Researcher: The target is a bacterial DUF302 domain-containing protein, with this sequence: MEYALKKETSLSYEEALQKLPELLKEQGFGVLTEIDVKETLKKKLDVDYDKYKILGACNPKFAYKALSNEPEVGVLLPCNVVVHEKDGKTMIMAFNPINIGQMSDNPTLKELGTEVKSAFEQIFAKIPG

The starting design is a minibinder of 66 residues: SLTLREAAERVREDPANRAELNRFLRREAGGRVSPPLVDFLTADLTAAVINGNRYSEEAYLDFLRS

A model of the two together, with the target as the first chain:
Amino acid sequence: MEYALKKETSLSYEEALQKLPELLKEQGFGVLTEIDVKETLKKKLDVDYDKYKILGACNPKFAYKALSNEPEVGVLLPCNVVVHEKDGKTMIMAFNPINIGQMSDNPTLKELGTEVKSAFEQIFAKIPG
Amino acid sequence: SLTLREAAERVREDPANRAELNRFLRREAGGRVSPPLVDFLTADLTAAVINGNRYSEEAYLDFLRS
Repeated sequence: MEYALKKETSLSYEEALQKLPELLKEQGFGVLTEIDVKETLKKKLDVDYDKYKILGACNPKFAYKALSNEPEVGVLLPCNVVVHEKDGKTMIMAFNPINIGQMSDNPTLKELGTEVKSAFEQIFAKIPG
Repeated sequence: SLTLREAAERVREDPANRAELNRFLRREAGGRVSPPLVDFLTADLTAAVINGNRYSEEAYLDFLRS
């Protein structure tokens, strides 16, 4: 089972970070938080790492549906979207939302996982390859 | 008056201020967002503040007012 949806993009790391919030917003996701992993690892451990940023994205409609049906699902929220650059290649990754439905017997969460995956597929479709 | 960012940063100063942050977020939601969802946002924002993560005041306000 793949825990991440992935797409390599022709965008630079910086261009991807500028475009992703716009694409996420079209599907109702706001970027609440971000973690600059390269900056954090250098600061905390004095190690050099690739350009790597984690965006905490959340859609109120999907979040409400999930939490009202199964509060424990909050451990999987918000949906993380990652931009990683290595060897001149930029990769965009997102938590694979099908896992929400596979981790629960709740039919509503299975439907939600499919809905979120459809939203991310639409986002990824607009990312230049 | 207190901004969302000011309320959140007070949690860094004293974790007991988490309850005050939750009340602030409930007030900003104005009943548009259910209490469990406001509780989720309180925990999420608290973690971001304590861990020193960047966060968007505007995105949180938009979420609360959706």

What does the site look like?

Modeller: The structures and outcomes here are all computed, and none is measured. The target offers a strand, V31 to I35, and a largely nonpolar patch that includes P60, A63, Y64 and L67 on a helix and L77 and P78 on a loop.

The binder's loop residues R54 and S56 form backbone hydrogen bonds with target E34 and L32, respectively, while N53 rests against target I35. Binder S34, L37, F40, F63 and S66 cover the patch, and binder A59 and Y60 lie against target L32.

Researcher: Each step makes substitutions in the parent, the best binder so far, and is compared with it. Is S34→I with N53→Q harmful or helpful to the complex?

Modeller: Very harmful, by prediction. In the parent, these loop residues meet target Y64 and I35, respectively. The variant cannot be placed reliably on the target, so its contacts are unknown. Branched isoleucine may crowd target Y64, but the longer glutamine could also contribute.

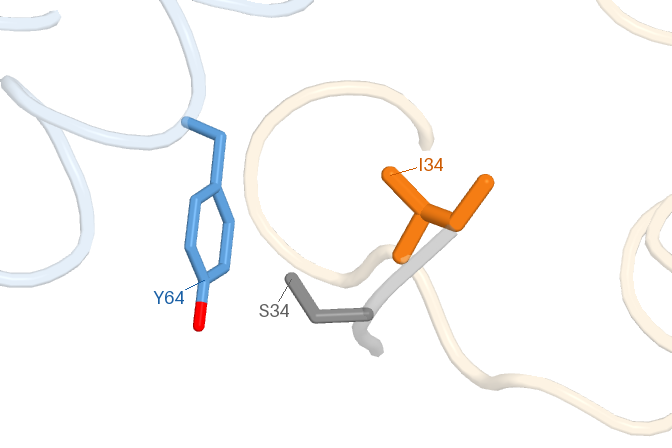
S34→I is overlaid on the parent's pose near target Y64, with the old side chain gray, the new one orange and the target's residues blue. Dashes in these pictures mark polar contacts in a single prediction; the discussion ignores those that don't recur across predictions.

Researcher: How does A59→G change affinity for the target?

Modeller: It probably lowers it, according to the prediction. A59, in the binder's helix 4, sits against target L32, and with glycine no dependable binding arrangement emerges. Glycine removes a methyl group and tends to loosen helices, so either lost packing or added flexibility could be responsible.

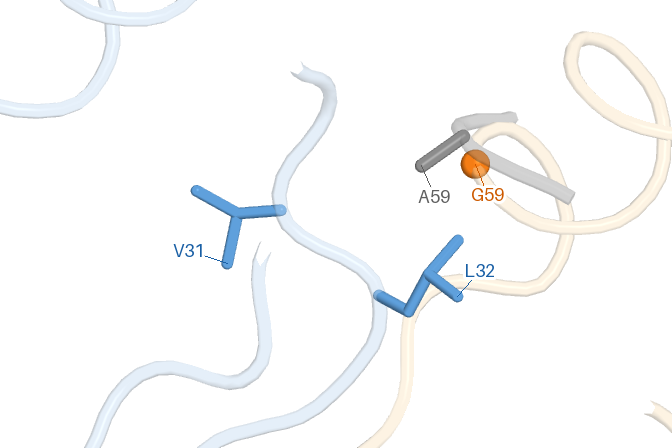
A59→G is shown with target V31 and L32.

Researcher: Should I expect A48→I to leave binding intact, or change it?

Modeller: Expect a change, much for the worse. A48, in helix 3, only grazes target T33, and the variant's position on the target is uncertain. A light contact need not mean spare room, and I infer that isoleucine is too bulky here.

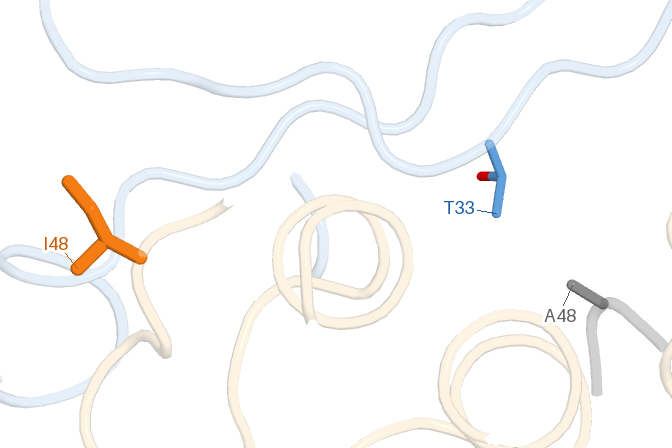
A48→I is overlaid on the parent's pose beside target T33.

Researcher: Is F40→Y with N53→S likely to strengthen binding?

Modeller: No, it is predicted to weaken it. F40, in helix 3, nestles against target L67, L77 and P78, while N53 meets target I35. The variant has no trustworthy placement. Tyrosine may push a hydroxyl into nonpolar surroundings, and serine may be too short for target I35, but the effects cannot be separated.

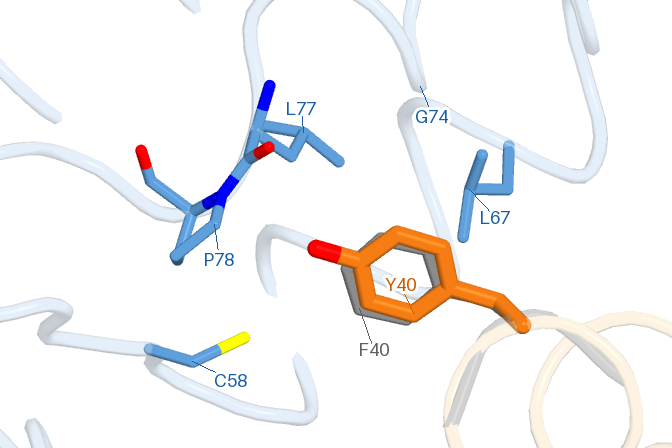
F40→Y is shown among target C58, L67, G74, L77 and P78.

Researcher: I need a binder at least as good as the parent. Does the variant with S56→L and F63→Y clear that bar?

Modeller: No, its predicted binding falls far short. In the parent, S56 pairs with the backbone of target L32, and F63, in helix 4, lies against target C58 and P60. The new contacts are unresolved. Leucine could disturb the loop's shape, or tyrosine's hydroxyl could be costly to bury.

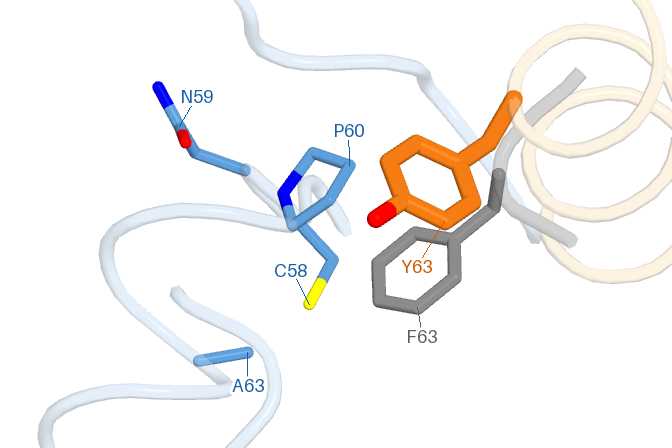
F63→Y is overlaid on the parent's pose with target C58, N59, P60 and A63.

Researcher: Is F40→Q with Y60→K harmful or helpful to the complex?

Modeller: Harmful, by a large computed margin. The parent's F40 ring covers target L67, L77 and P78, and its Y60 ring, in helix 4, covers target L32 and T33. The variant finds no convincing fit. Trading both rings for flexible polar or charged chains plausibly removes too much hydrophobic packing.

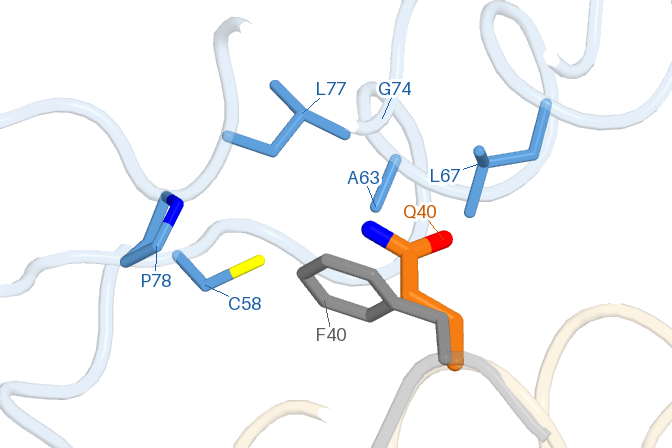
F40→Q is overlaid on the parent's pose among target C58, A63, L67, G74, L77 and P78.

Researcher: How does F40→W change affinity?

Modeller: It raises the predicted affinity, and this variant becomes the parent. Tryptophan keeps phenylalanine's contacts with target L67, L77 and P78 and also reaches target C58. The substitution is made alone, so the gain belongs to it, probably because the larger ring fills this nonpolar patch more fully.

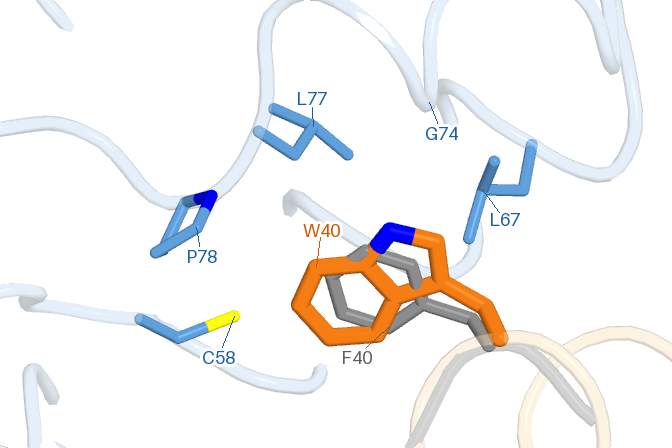
F40→W is shown among target C58, L67, G74, L77 and P78.

Researcher: Should I expect W40→F with R54→F to leave binding intact, or change it?

Modeller: Expect it to become far worse. The parent has W40 on the nonpolar patch and R54 bonded to the backbone of target E34, whereas the variant cannot be positioned with confidence. Undoing the tryptophan presumably explains part of the loss. Yet only R54→F distinguishes this variant from the starting design, which suggests that phenylalanine also suits the loop poorly.

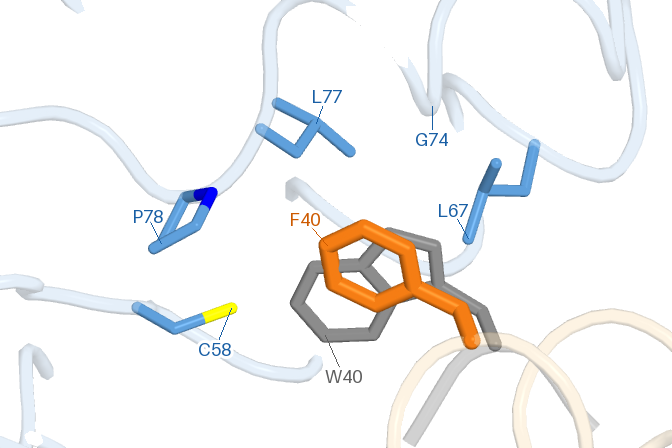
W40→F is overlaid on the parent's pose with target C58, L67, G74, L77 and P78.

Researcher: Is L41→D with N53→K likely to strengthen binding?

Modeller: No, modelled binding is much weaker. L41, in helix 3, brushes target L32 in the parent, and N53 meets target I35. No reliable contacts can be assigned afterwards. Both substitutions bring charge near hydrophobic side chains, and aspartate also favors helices less than leucine, so either could be at fault.

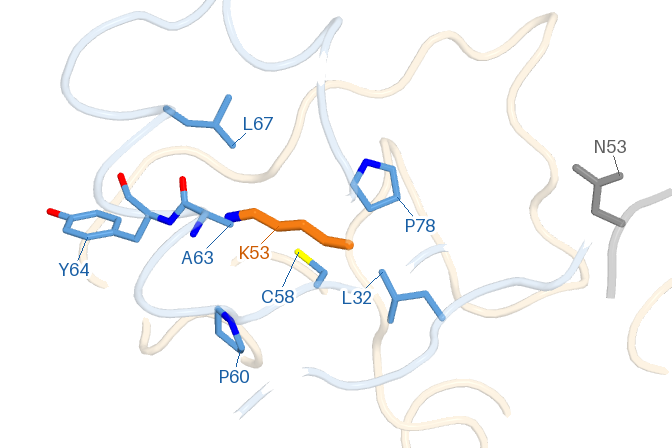
N53→K is overlaid on the parent's pose, with target L32, C58, P60, A63, Y64, L67 and P78 drawn.

Researcher: Does the variant with P36→V and N53→W at least match the parent?

Modeller: Yes, it surpasses it in predicted binding, and both substitutions join W40 in the new parent. P36, in helix 3, has no consistent contact, whereas valine reaches target L67. W53 lies against target I35, as asparagine does before it. Valine may extend the hydrophobic face, and tryptophan may cover the target's isoleucine better, but neither can take the credit alone.

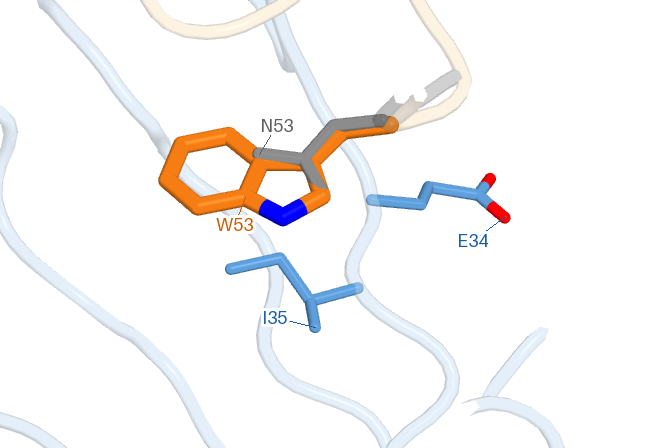
N53→W is shown with target E34 and I35.

Researcher: Is Y60→L harmful or helpful to the complex?

Modeller: Harmful, in the prediction. Leucine keeps tyrosine's contact with target L32, and binder F63 now meets that residue too, so the contacts do not explain the loss. Tyrosine's broad, flat side chain may simply fit the strand better.

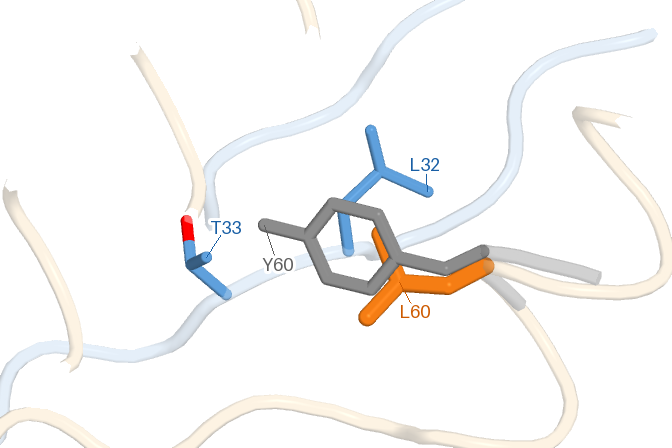
Y60→L is shown with target L32 and T33.

Researcher: How does D62→E change affinity?

Modeller: It probably leaves it unchanged, as the computed result is about level, and the parent keeps D62. That aspartate, in helix 4, has no lasting contact with the target. The longer glutamate just reaches target K25, but so marginal a meeting of opposite charges apparently adds little.

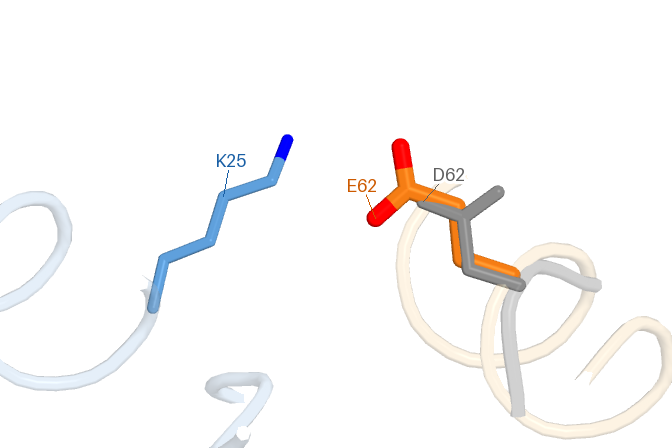
D62→E is shown with target K25.

Researcher: Should I expect L37→F to leave binding intact, or change it?

Modeller: Expect a large change for the worse. L37, in helix 3, fits against target P60, A63 and Y64. Phenylalanine keeps these and adds target L67. Meanwhile binder W40 gains packing and a hydrogen bond to the backbone at target G74, but loses target L32, which binder F63 picks up. These contacts do not readily explain the drop, though the bigger ring may strain the surrounding fit.

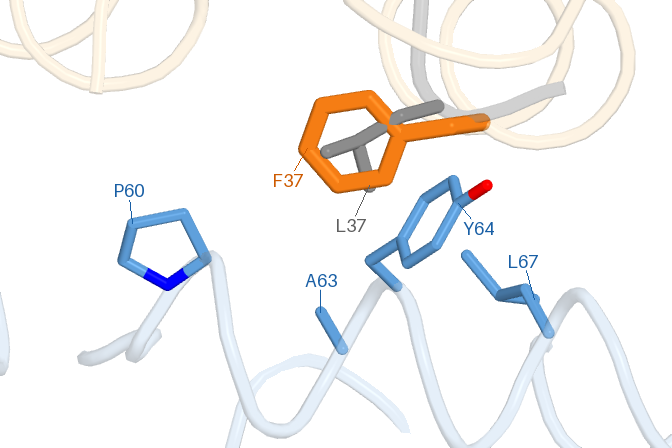
L37→F is shown with target P60, A63, Y64 and L67.

Researcher: Is D44→S with R54→K likely to strengthen binding?

Modeller: No, the prediction is weaker binding. D44, in helix 3, skims target L32, T33 and P78, while serine skims only the first. K54 keeps the backbone bond to target E34 and also leans against that residue. Elsewhere, binder V36 loses target L67 and binder L37 loses target A63, so the pair may shift helix 3 on the patch.

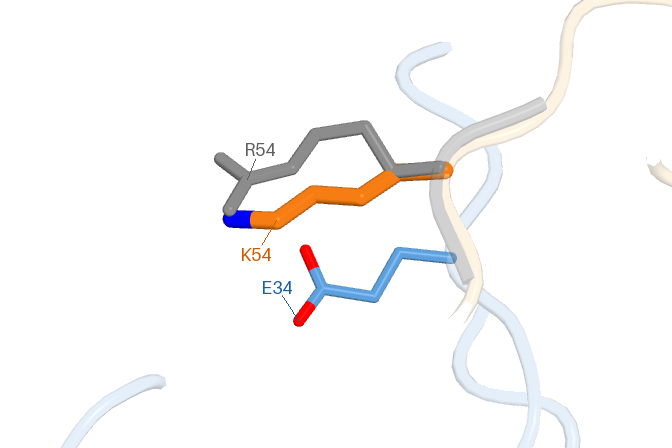
R54→K is shown with target E34.

Researcher: I still need something as good as the parent. Does Y55→F with Y60→F clear that bar?

Modeller: No, it is predicted to fall short. Binder loop position 55 touches target L32 and T33 lightly with either ring. F60 keeps target L32 and adds target T33, and binder F63 gains target L32. Nothing there accounts for the decline, although one or both lost hydroxyls might support the binder's shape or its contact with water.

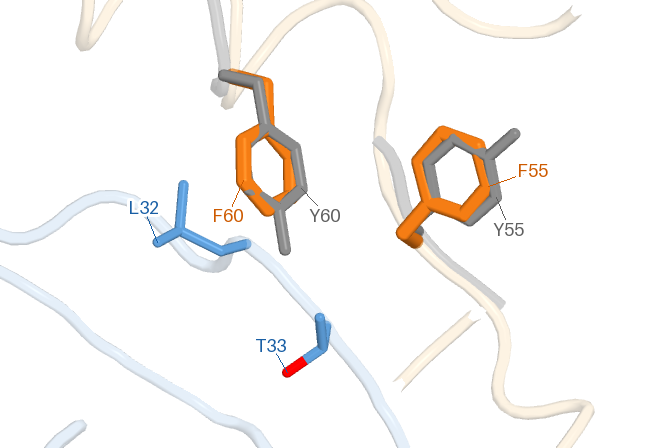
Y60→F and Y55→F are shown with target L32 and T33.

Researcher: Is S34→G with F63→A harmful or helpful to the complex?

Modeller: Helpful, by prediction, and both are carried forward. G34 only brushes target Y64, where serine sits firmly, and binder V36 now meets that tyrosine. Binder A63 keeps target P60 but gives up target C58. Binder L37 also loses target A63, and W40 loses target C58. Smaller side chains may let the helices settle more comfortably, but the contacts alone do not explain the gain, and neither substitution is isolated.

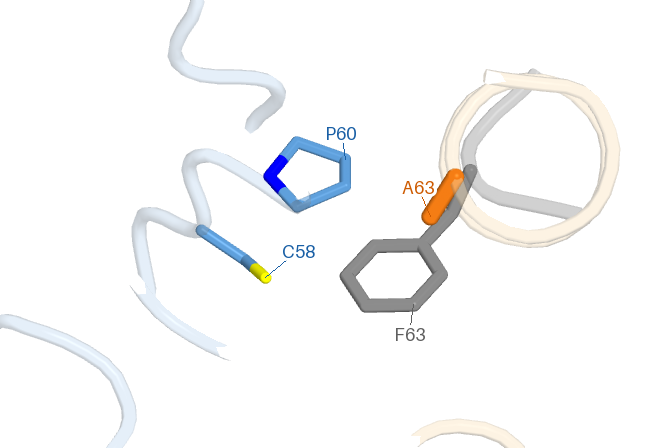
F63→A is shown with target C58 and P60.

Researcher: Which design comes out best overall?

Modeller: The one carrying S34→G, P36→V, F40→W, N53→W and F63→A. Its interface is confidently modelled, and its predicted binding is far better than the starting design's. Its sequence is: SLTLREAAERVREDPANRAELNRFLRREAGGRVGPVLVDWLTADLTAAVINGWRYSEEAYLDALRS

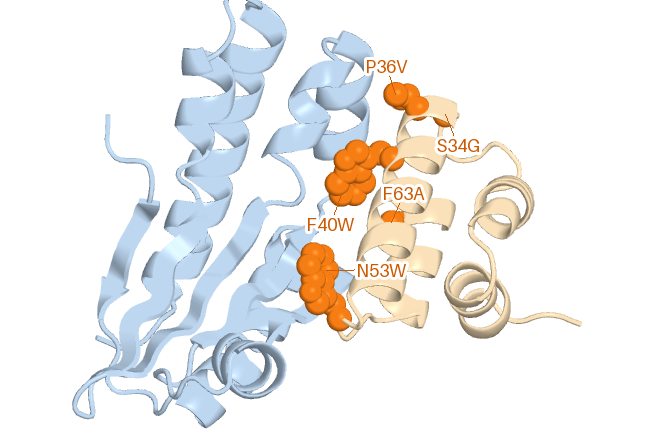
The whole final complex is shown with the target pale blue, the binder pale orange and the side chains that differ from the start as orange spheres.

Researcher: So what does this target want from a binder?

Modeller: The predictions favor closely fitted hydrophobic packing beside a loop paired with the target's strand. The clearest preference is tryptophan at binder position 40, which in the final design contacts target L32, L67, L77 and P78 and hydrogen bonds to the backbone of target G74. Nearby, moderate aliphatic side chains suit the target's helix, with V36 against target Y64 and L67, and L37 against target P60 and Y64.

Along the strand, they favor keeping binder R54 and S56, with their backbone bonds to target E34 and L32, and both the small A59 and the aromatic Y60 against target L32. Binder W53 over target I35 is supported only together with V36. Likewise, small residues at binder positions 34 and 63 are supported as a pair, with the latter joining S66 against target P60.

The predictions argue against extra bulk at binder positions 37 and 48, glycine at 59 and leucine at 60. Less directly, they disfavor polar substitutions at 40, phenylalanine at 54, and introducing charges at 41 and 53 together. An added contact is not enough reason to keep a substitution, since fit appears to matter more.